# Designing a minibinder against an AMP-binding enzyme

How can a small helical protein grip a surface that mixes exposed backbone, charged groups and bulky aromatic rings? The site on this target, an AMP-binding enzyme from Gammaproteobacteria, presents all three across its loops, strands and a helix. A binder must cover the rings while finding partners for any polar groups it buries.

Target sequence: MIKSGGEWVSSLALEDLIGQHPDVAAVAVVARPDPDWGECPHALVVARPDDDQLDAEAIRSHLQQYVDAGRISSWWVPREIELVDDIPRTSVGKIDKKAIRHRLAQS

Starting binder, 85 residues: SLRRIVREIAAEAEHMTIADILEELQRRLRRVLGSVVARRVVNRIRDALWDNGQSSRNVEKLMRFIEEQLVIAVAEELRRAYLNQ

Predicted starting complex, target first:
């Protein structure tokens, strides 16, 4: 759960919605500190191997359809969507959100 | 009054994030409007702040915008309640 502007955003729900995009192979959503909002969602996205066209705008446009339908609020849409080659994983193969948050805190 | 609530929060707003301001506003509005209406009103304000790119860097502008949106949101809630009677 991510607290943005005093209200909760489900990182798992966002991951599910982003992951429904046909060109997304993997996604992780974590909280990033924000000086105005407390926290905002930050997404790491891996494109499918046979796709080299996916970018952050395509993912935002995909999420905007849910905003327009009233299924999520506009402030759920991550302002930063990072296309990456791979998402950090733990020794047991699960997505390592602690490592992701640590890297974001250093940048 | 609603304007008084906003002005009281504004007096402390230079030390508050947008998240802090909205949480305090909802807490105070709960006493006047009840929990359900207060949440709906604050949600409309949150959407407006986000959609307009508002920032706590200009506190006077921010609080004027919040006051304007509060009046609009409450008017809509009163209209909704009247029509449902």
């Amino acid at each position: 759960m991510i607290k943005s502007g005093g209200e909760w955003v489900s990182s798992l729900a966002l991951e599910d919605l982003i992951g429904q995009h046909p060109d997304v192979a993997a996604v992780a959503v974590v909280a990033r500190p924000d000086p105005d909002w407390g926290e905002c969602p930050h997404a790491l996205v891996v494109a499918r191997p046979d796709d080299d066209q996916l970018d952050a705008e395509a993912i935002r446009s995909h999420l905007q359809q849910y905003v327009d339908a009233g299924r999520i609020s506009s402030w759920w849409v991550p302002r930063e969507i990072e296309l990456v080659d791979d998402i950090p994983r733990t020794s047991v193969g699960k997505i390592d959100k602690k490592a992701i948050r640590h890297r974001l805190a250093q940048s | 009054s609603l304007r008084r609530i906003v002005r009281e929060i504004a007096a402390e707003a230079e030390h508050m994030t947008i998240a802090d301001i909205l949480e305090e506003l909802q807490r105070r509005l709960r006493r006047v409007l009840g929990s359900v209406v207060a949440r709906r009103v604050v949600n409309r304000i949150r959407d407006a702040l986000w959609d307009n790119g508002q920032s706590s860097r200009n506190v006077e502008k921010l609080m004027r915008f919040i006051e304007e949106q509060l009046v609009i949101a409450v008017a809509e809630e009163l209209r909704r309640a009247y029509l449902n009677q």

Every structure and binding outcome here is computed, and none is measured. Each round makes one or more swaps in the working design, the best binder so far, and compares the variant with it.

## Round 1: Position 46

The binder's R46, in helix 3, hydrogen-bonds to the backbone of target G5 and lies against E7, W37 and W75. Which way does binding move with R to E at position 46?

Prediction: Downward.

The variant cannot be placed reliably on the target. Glutamate cannot donate arginine's hydrogen bond, and its negative charge probably clashes with that of target E7. R46 stays.

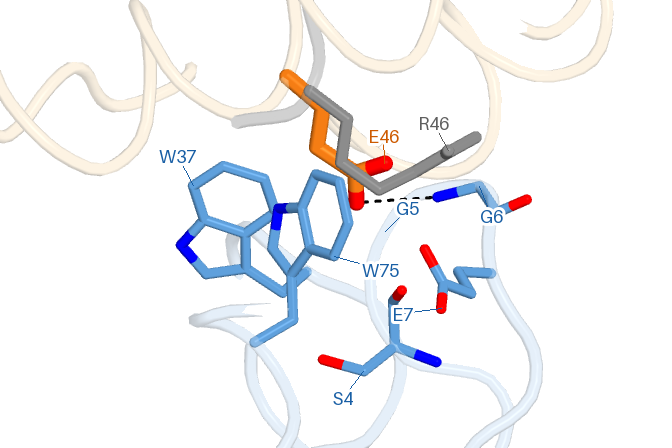
R to E at binder position 46 near target G5, E7, W37 and W75, with the old side chain gray, the new one orange and the target's residues blue. These views use one predicted model apiece and draw its polar contacts as dashes; the discussion ignores those that don't recur across predictions.

## Round 2: Position 17

The binder's T17 sits in the loop before helix 2, resting against target D36. Does T to N at position 17 help, hurt or make no difference?

Prediction: It helps greatly.

N17 still touches D36 and adds a hydrogen bond to the backbone of target P35, while binder L22 now meets target G5. Asparagine's amide probably reaches a backbone carbonyl that threonine's shorter side chain misses. This variant becomes the working design.

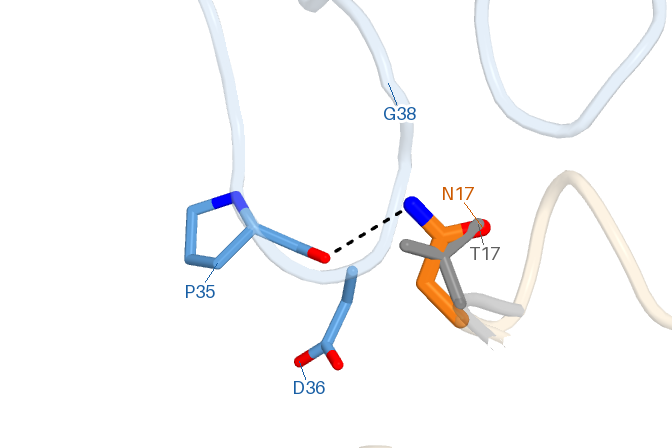
T to N at binder position 17, beside target P35 and D36.

## Round 3: Positions 19 and 23

In binder helix 2, A19 nestles against target G5 and W37 and shares a backbone hydrogen bond with D36. Binder E23 forms a salt bridge with target K3 and touches G6. Is affinity gained or lost with A to V at position 19 and E to P at position 23?

Prediction: Much affinity is lost.

No dependable bound arrangement emerges. Valine may crowd a close approach, while proline removes the charge and may distort the helix. Either could be responsible, and both are dropped.

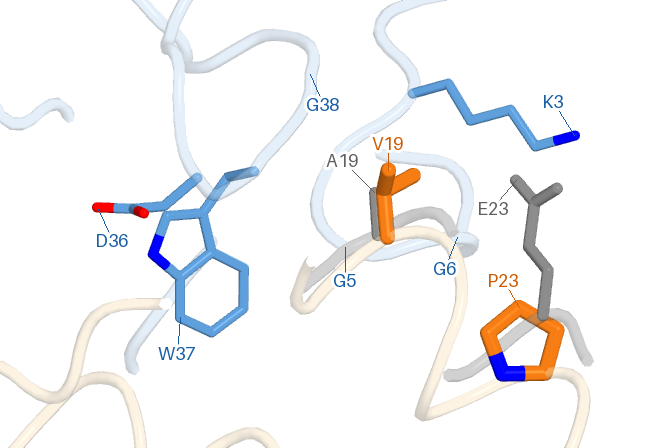
A to V at position 19 and E to P at position 23, near target K3, G5, G6, D36 and W37.

## Round 4: Positions 46 and 51

Binder R46 contacts target G5, E7, W37 and W75, and binder D51, further along helix 3, hydrogen-bonds to target S74. What do R to A at position 46 and D to S at position 51 do to the interaction?

Prediction: They loosen it.

A46 touches only W75, and S51 has no lasting contact. Binder N43 picks up W75, and binder D47 shifts its hydrogen bond from W75 to S74. These adjustments apparently fail to make up for the shorter side chains, though the cost cannot be divided between the swaps. Neither is kept.

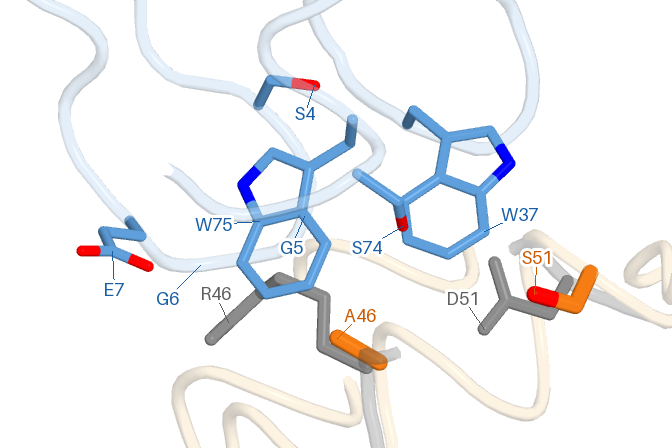
R to A at position 46 and D to S at position 51, with target G5, E7, W37, S74 and W75.

## Round 5: Position 46

Binder R46 bonds to the target's G5 backbone while touching E7 and both tryptophans, W37 and W75. Is binding preserved, improved or reduced by R to Y at position 46?

Prediction: Sharply reduced.

The modelled placement becomes uncertain. A ring might seem a good neighbor for tryptophans, but tyrosine lacks the positive charge and flexible reach that probably let arginine serve all these partners. The working design is unchanged.

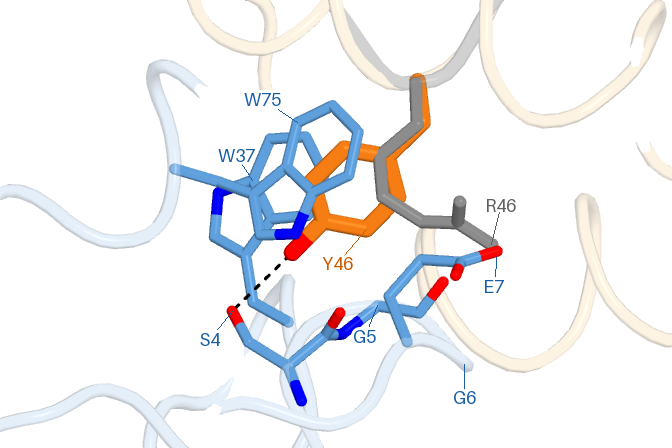
R to Y at binder position 46, among target G5, E7, W37 and W75.

## Round 6: Position 22

Binder L22, in helix 2, rests against target G5. Does L to Q at position 22 make a worse binder than the working design?

Prediction: Yes, it is worse.

Q22 still touches G5, so the contacts alone do not explain the drop. A polar amide may be less suited than leucine to this partly covered spot. L22 remains.

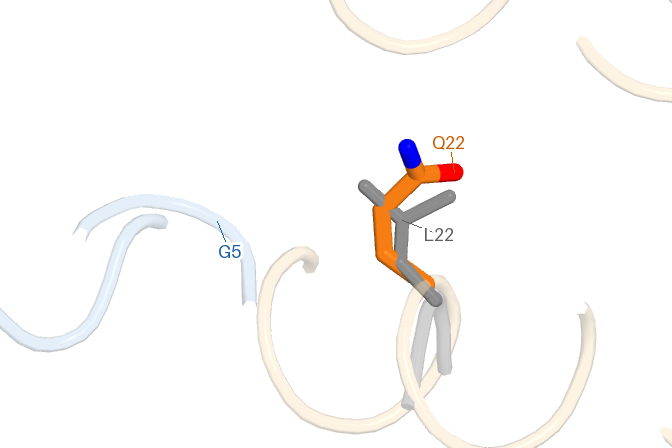
L to Q at binder position 22, next to target G5.

## Round 7: Position 19

Binder A19 holds its methyl group against target G5 and W37, and its backbone bonds to D36. In which direction does binding go with A to W at position 19?

Prediction: Steeply downward.

The variant finds no convincing fit. The helix probably runs too close to the target to admit a large ring, a reading consistent with the valine variant in round 3. Alanine is retained.

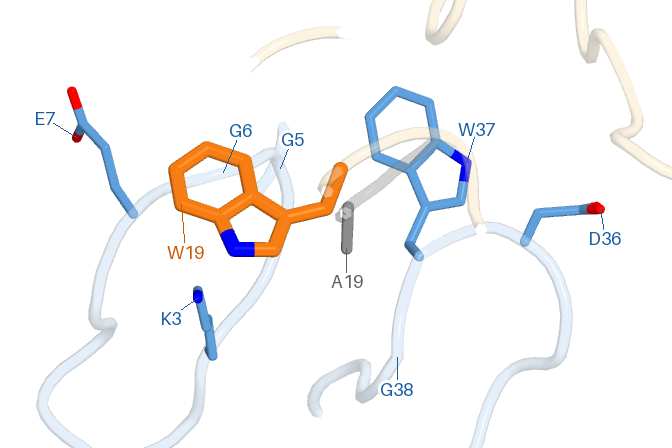
A to W at binder position 19, facing target G5, D36 and W37.

## Round 8: Position 47

Binder D47, in helix 3, hydrogen-bonds to target W75. How would you rate D to F at position 47: helpful, harmful or neutral?

Prediction: Very harmful.

F47 leans on target S74, with no bond to W75. Binder D51 also loses its hydrogen bond to S74, and binder L22 leaves G5. These wider losses suggest that the bulky ring pushes the binder out of position. The swap is discarded.

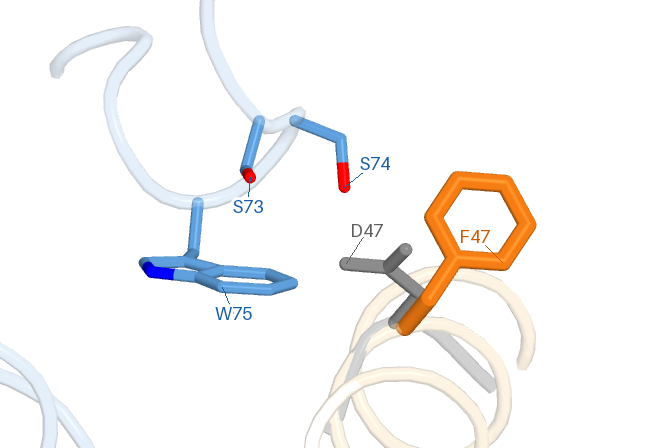
D to F at binder position 47, alongside target S73, S74 and W75.

## Round 9: Position 47

Binder D47 makes its hydrogen bond to target W75 from within a helix. Does affinity rise or fall with D to P at position 47?

Prediction: It falls a long way.

No trustworthy complex is found. Proline lacks the backbone NH that a helix needs, so it probably disturbs the segment carrying binder R46 and W50. The working design stands.

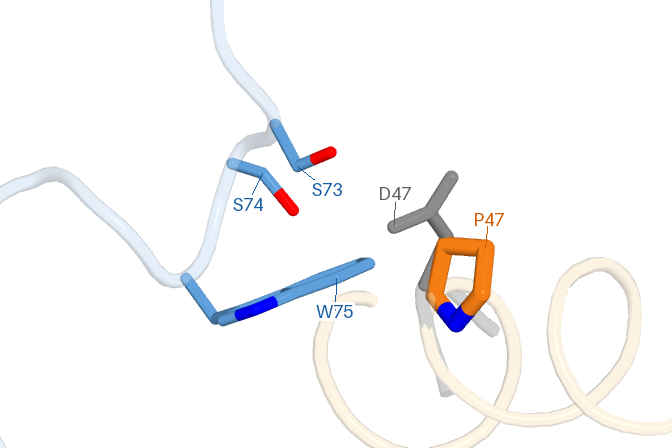
D to P at binder position 47, close to target S73, S74 and W75.

## Round 10: Position 17

Binder N17 hydrogen-bonds to the backbone of target P35 and touches D36. What does N to G at position 17 do to the interaction?

Prediction: It loosens the interaction.

G17 only grazes P35 and D36. Binder R46 gains some packing against target G5, while binder L22 loses it. Like threonine, glycine lacks the bond to P35, which supports the idea that the amide matters. N17 stays.

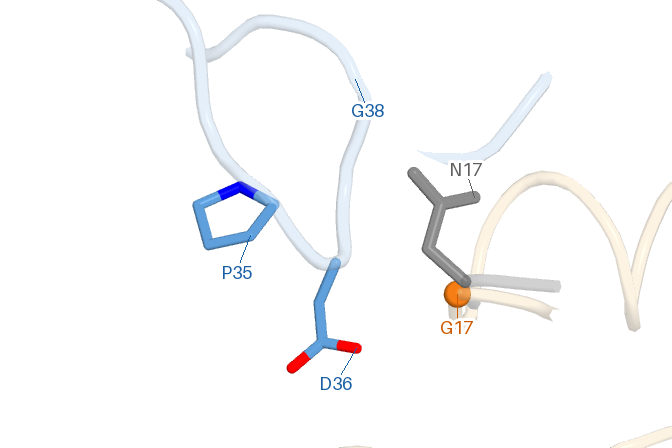
N to G at binder position 17, opposite target P35 and D36.

## Round 11: Position 47

Binder D47 offers its carboxylate to target W75 in a hydrogen bond. Does D to S at position 47 preserve, improve or reduce binding?

Prediction: It improves binding.

S47 merely brushes target S73, S74 and W75, so no new bond explains the gain. A small, uncharged side chain may avoid the cost of drawing a carboxylate out of water, without phenylalanine's bulk or proline's strain. The working design now carries N17 and S47.

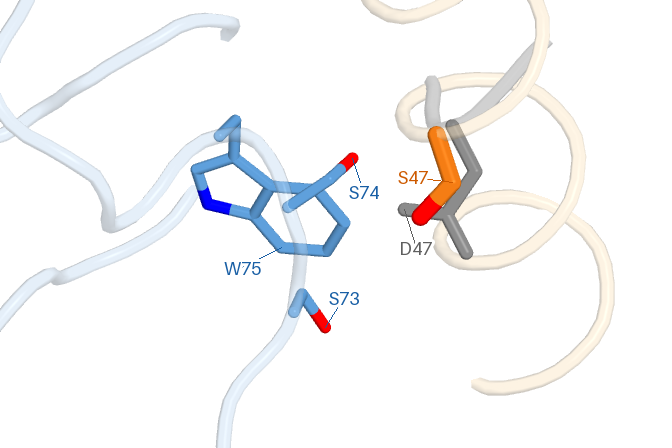
D to S at binder position 47, with target S73, S74 and W75.

## Round 12: Position 46

With serine as its neighbor, binder R46 still bonds to target G5 and touches E7, W37 and W75. Is the variant with R to Y at position 46 worse than this working design?

Prediction: Yes, far worse.

As in round 5, the binder has no reliable placement. A smaller neighbor apparently does not help tyrosine stand in for arginine's charge and reach. R46 is kept.

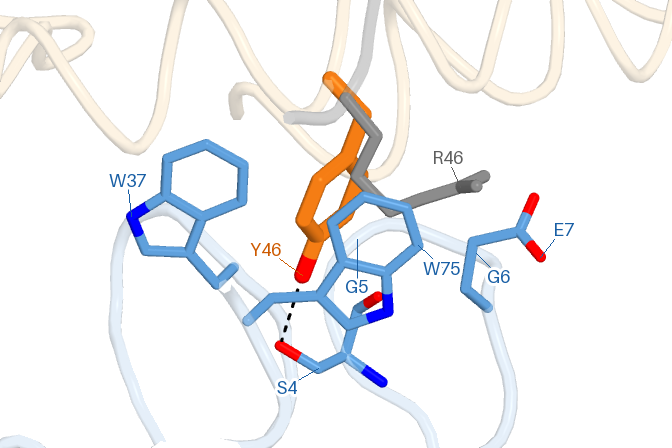
R to Y at binder position 46, surrounded by target G5, E7, W37 and W75.

## Round 13: Position 69

Binder Q69 lies in helix 4 and has no persistent contact with the target. Where does binding move with Q to N at position 69?

Prediction: Nowhere; it stays about flat.

N69 makes no regular contact either. Shortening an amide side chain away from the site probably changes little at the interface. The working design keeps Q69.

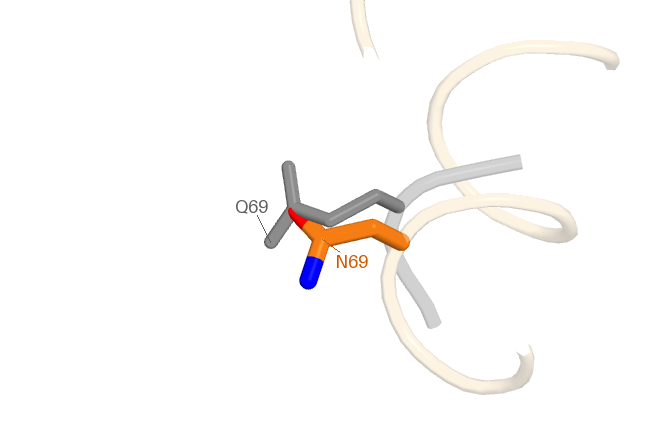
Q to N at binder position 69, with no target residue near enough to draw.

## Round 14: Positions 17 and 70

Binder N17 bonds to target P35 and touches D36, while binder L70, in helix 4, makes no sustained target contact. Do N to T at position 17 and L to V at position 70 help, hurt or leave binding alone?

Prediction: They hurt.

T17 keeps the D36 contact but loses the P35 bond, and V70 stays off the interface. Round 2 makes position 17 the likelier cause, although an effect of valine on the fold cannot be excluded. Both swaps are set aside.

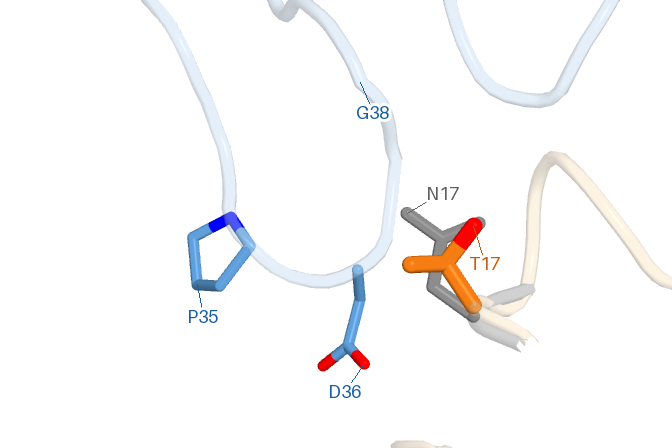
N to T at binder position 17, by target P35 and D36.

## Round 15: Positions 42 and 49

In binder helix 3, V42 has no consistent target contact and L49 lies against target W37. Is affinity gained or lost with V to A at position 42 and L to V at position 49?

Prediction: Affinity is gained.

A42 remains off the interface and V49 still touches W37, so these contacts leave the gain unexplained. Smaller side chains may let the helices settle differently, but neither swap can be credited alone. Both join the working design.

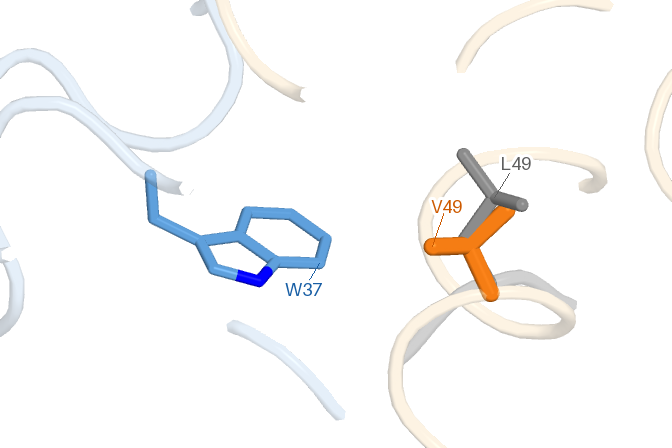
L to V at binder position 49, against target W37.

## Round 16: Positions 22 and 50

Binder L22 now rests on target W37. Binder W50, in helix 3, spreads across target W37, C40, S74, W75 and R79. What happens to the interaction with L to Y at position 22 and W to E at position 50?

Prediction: It loosens drastically.

The variant has no credible docked position. Trading a broad ring for a carboxylate probably strips out central packing, even with target R79 nearby as a possible partner. Tyrosine may also crowd W37, and the two effects cannot be separated. Neither swap goes forward.

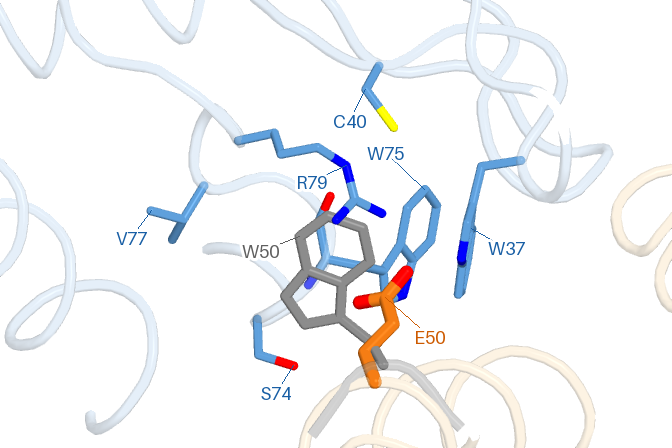
W to E at binder position 50, overlaid on the earlier design's pose, with target W37, C40, S74, W75 and R79.

## Round 17: Position 47

Binder S47 only skims target S73, S74 and W75. Is binding preserved, improved or reduced after S to A at position 47?

Prediction: Essentially preserved.

A47 settles against W75. The tie suggests that being small and uncharged matters more here than having a hydroxyl. With no clear gain, S47 stays.

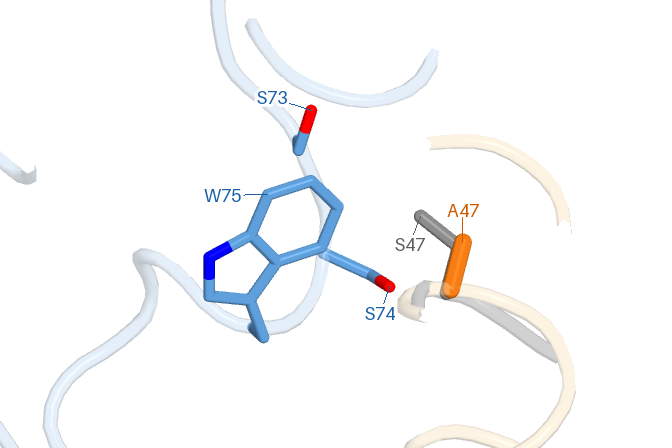
S to A at binder position 47, near target S73, S74 and W75.

## The best design

The working design from round 15 is the best overall: SLRRIVREIAAEAEHMNIADILEELQRRLRRVLGSVVARRVANRIRSAVWDNGQSSRNVEKLMRFIEEQLVIAVAEELRRAYLNQ

It carries T to N at position 17, V to A at position 42, D to S at position 47 and L to V at position 49. Its predicted binding is far better than that of the start, and its interface is modelled with confidence.

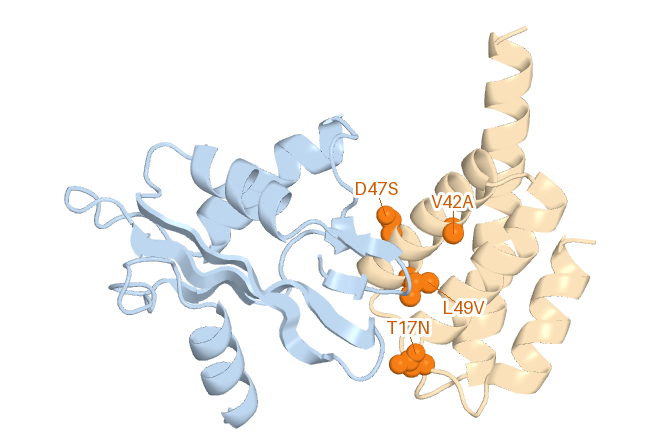
The final complex, with the target pale blue, the binder pale orange and the side chains that differ from the start as orange spheres.

## What this target wants

The predictions favor a binder that follows the target's P35–D36 loop closely. Binder N17 offers an amide to the P35 backbone, while I18, A19 and S56 hydrogen-bond to D36. Position 19 appears to need a very small side chain, and leucine is favored over glutamine at 22.

Binder I18, A19, L22, V49 and W50 give target W37 a nonpolar cover, with the broad ring of W50 extending to W75 and R79. Position 46 favors arginine, which reaches the G5 backbone, E7 and both tryptophans. Position 47 does best with serine or alanine, and the smaller pair A42 and V49 is favored together.

Binder E23 pairs with target K3, R39 with E7, and D51 with S74. These polar contacts, like the role of W50, are never tested alone.

The predictions argue against bulky rings at 19, 46 and 47, a negative charge at 46, proline in the contacting helices, and giving up the amide at 17.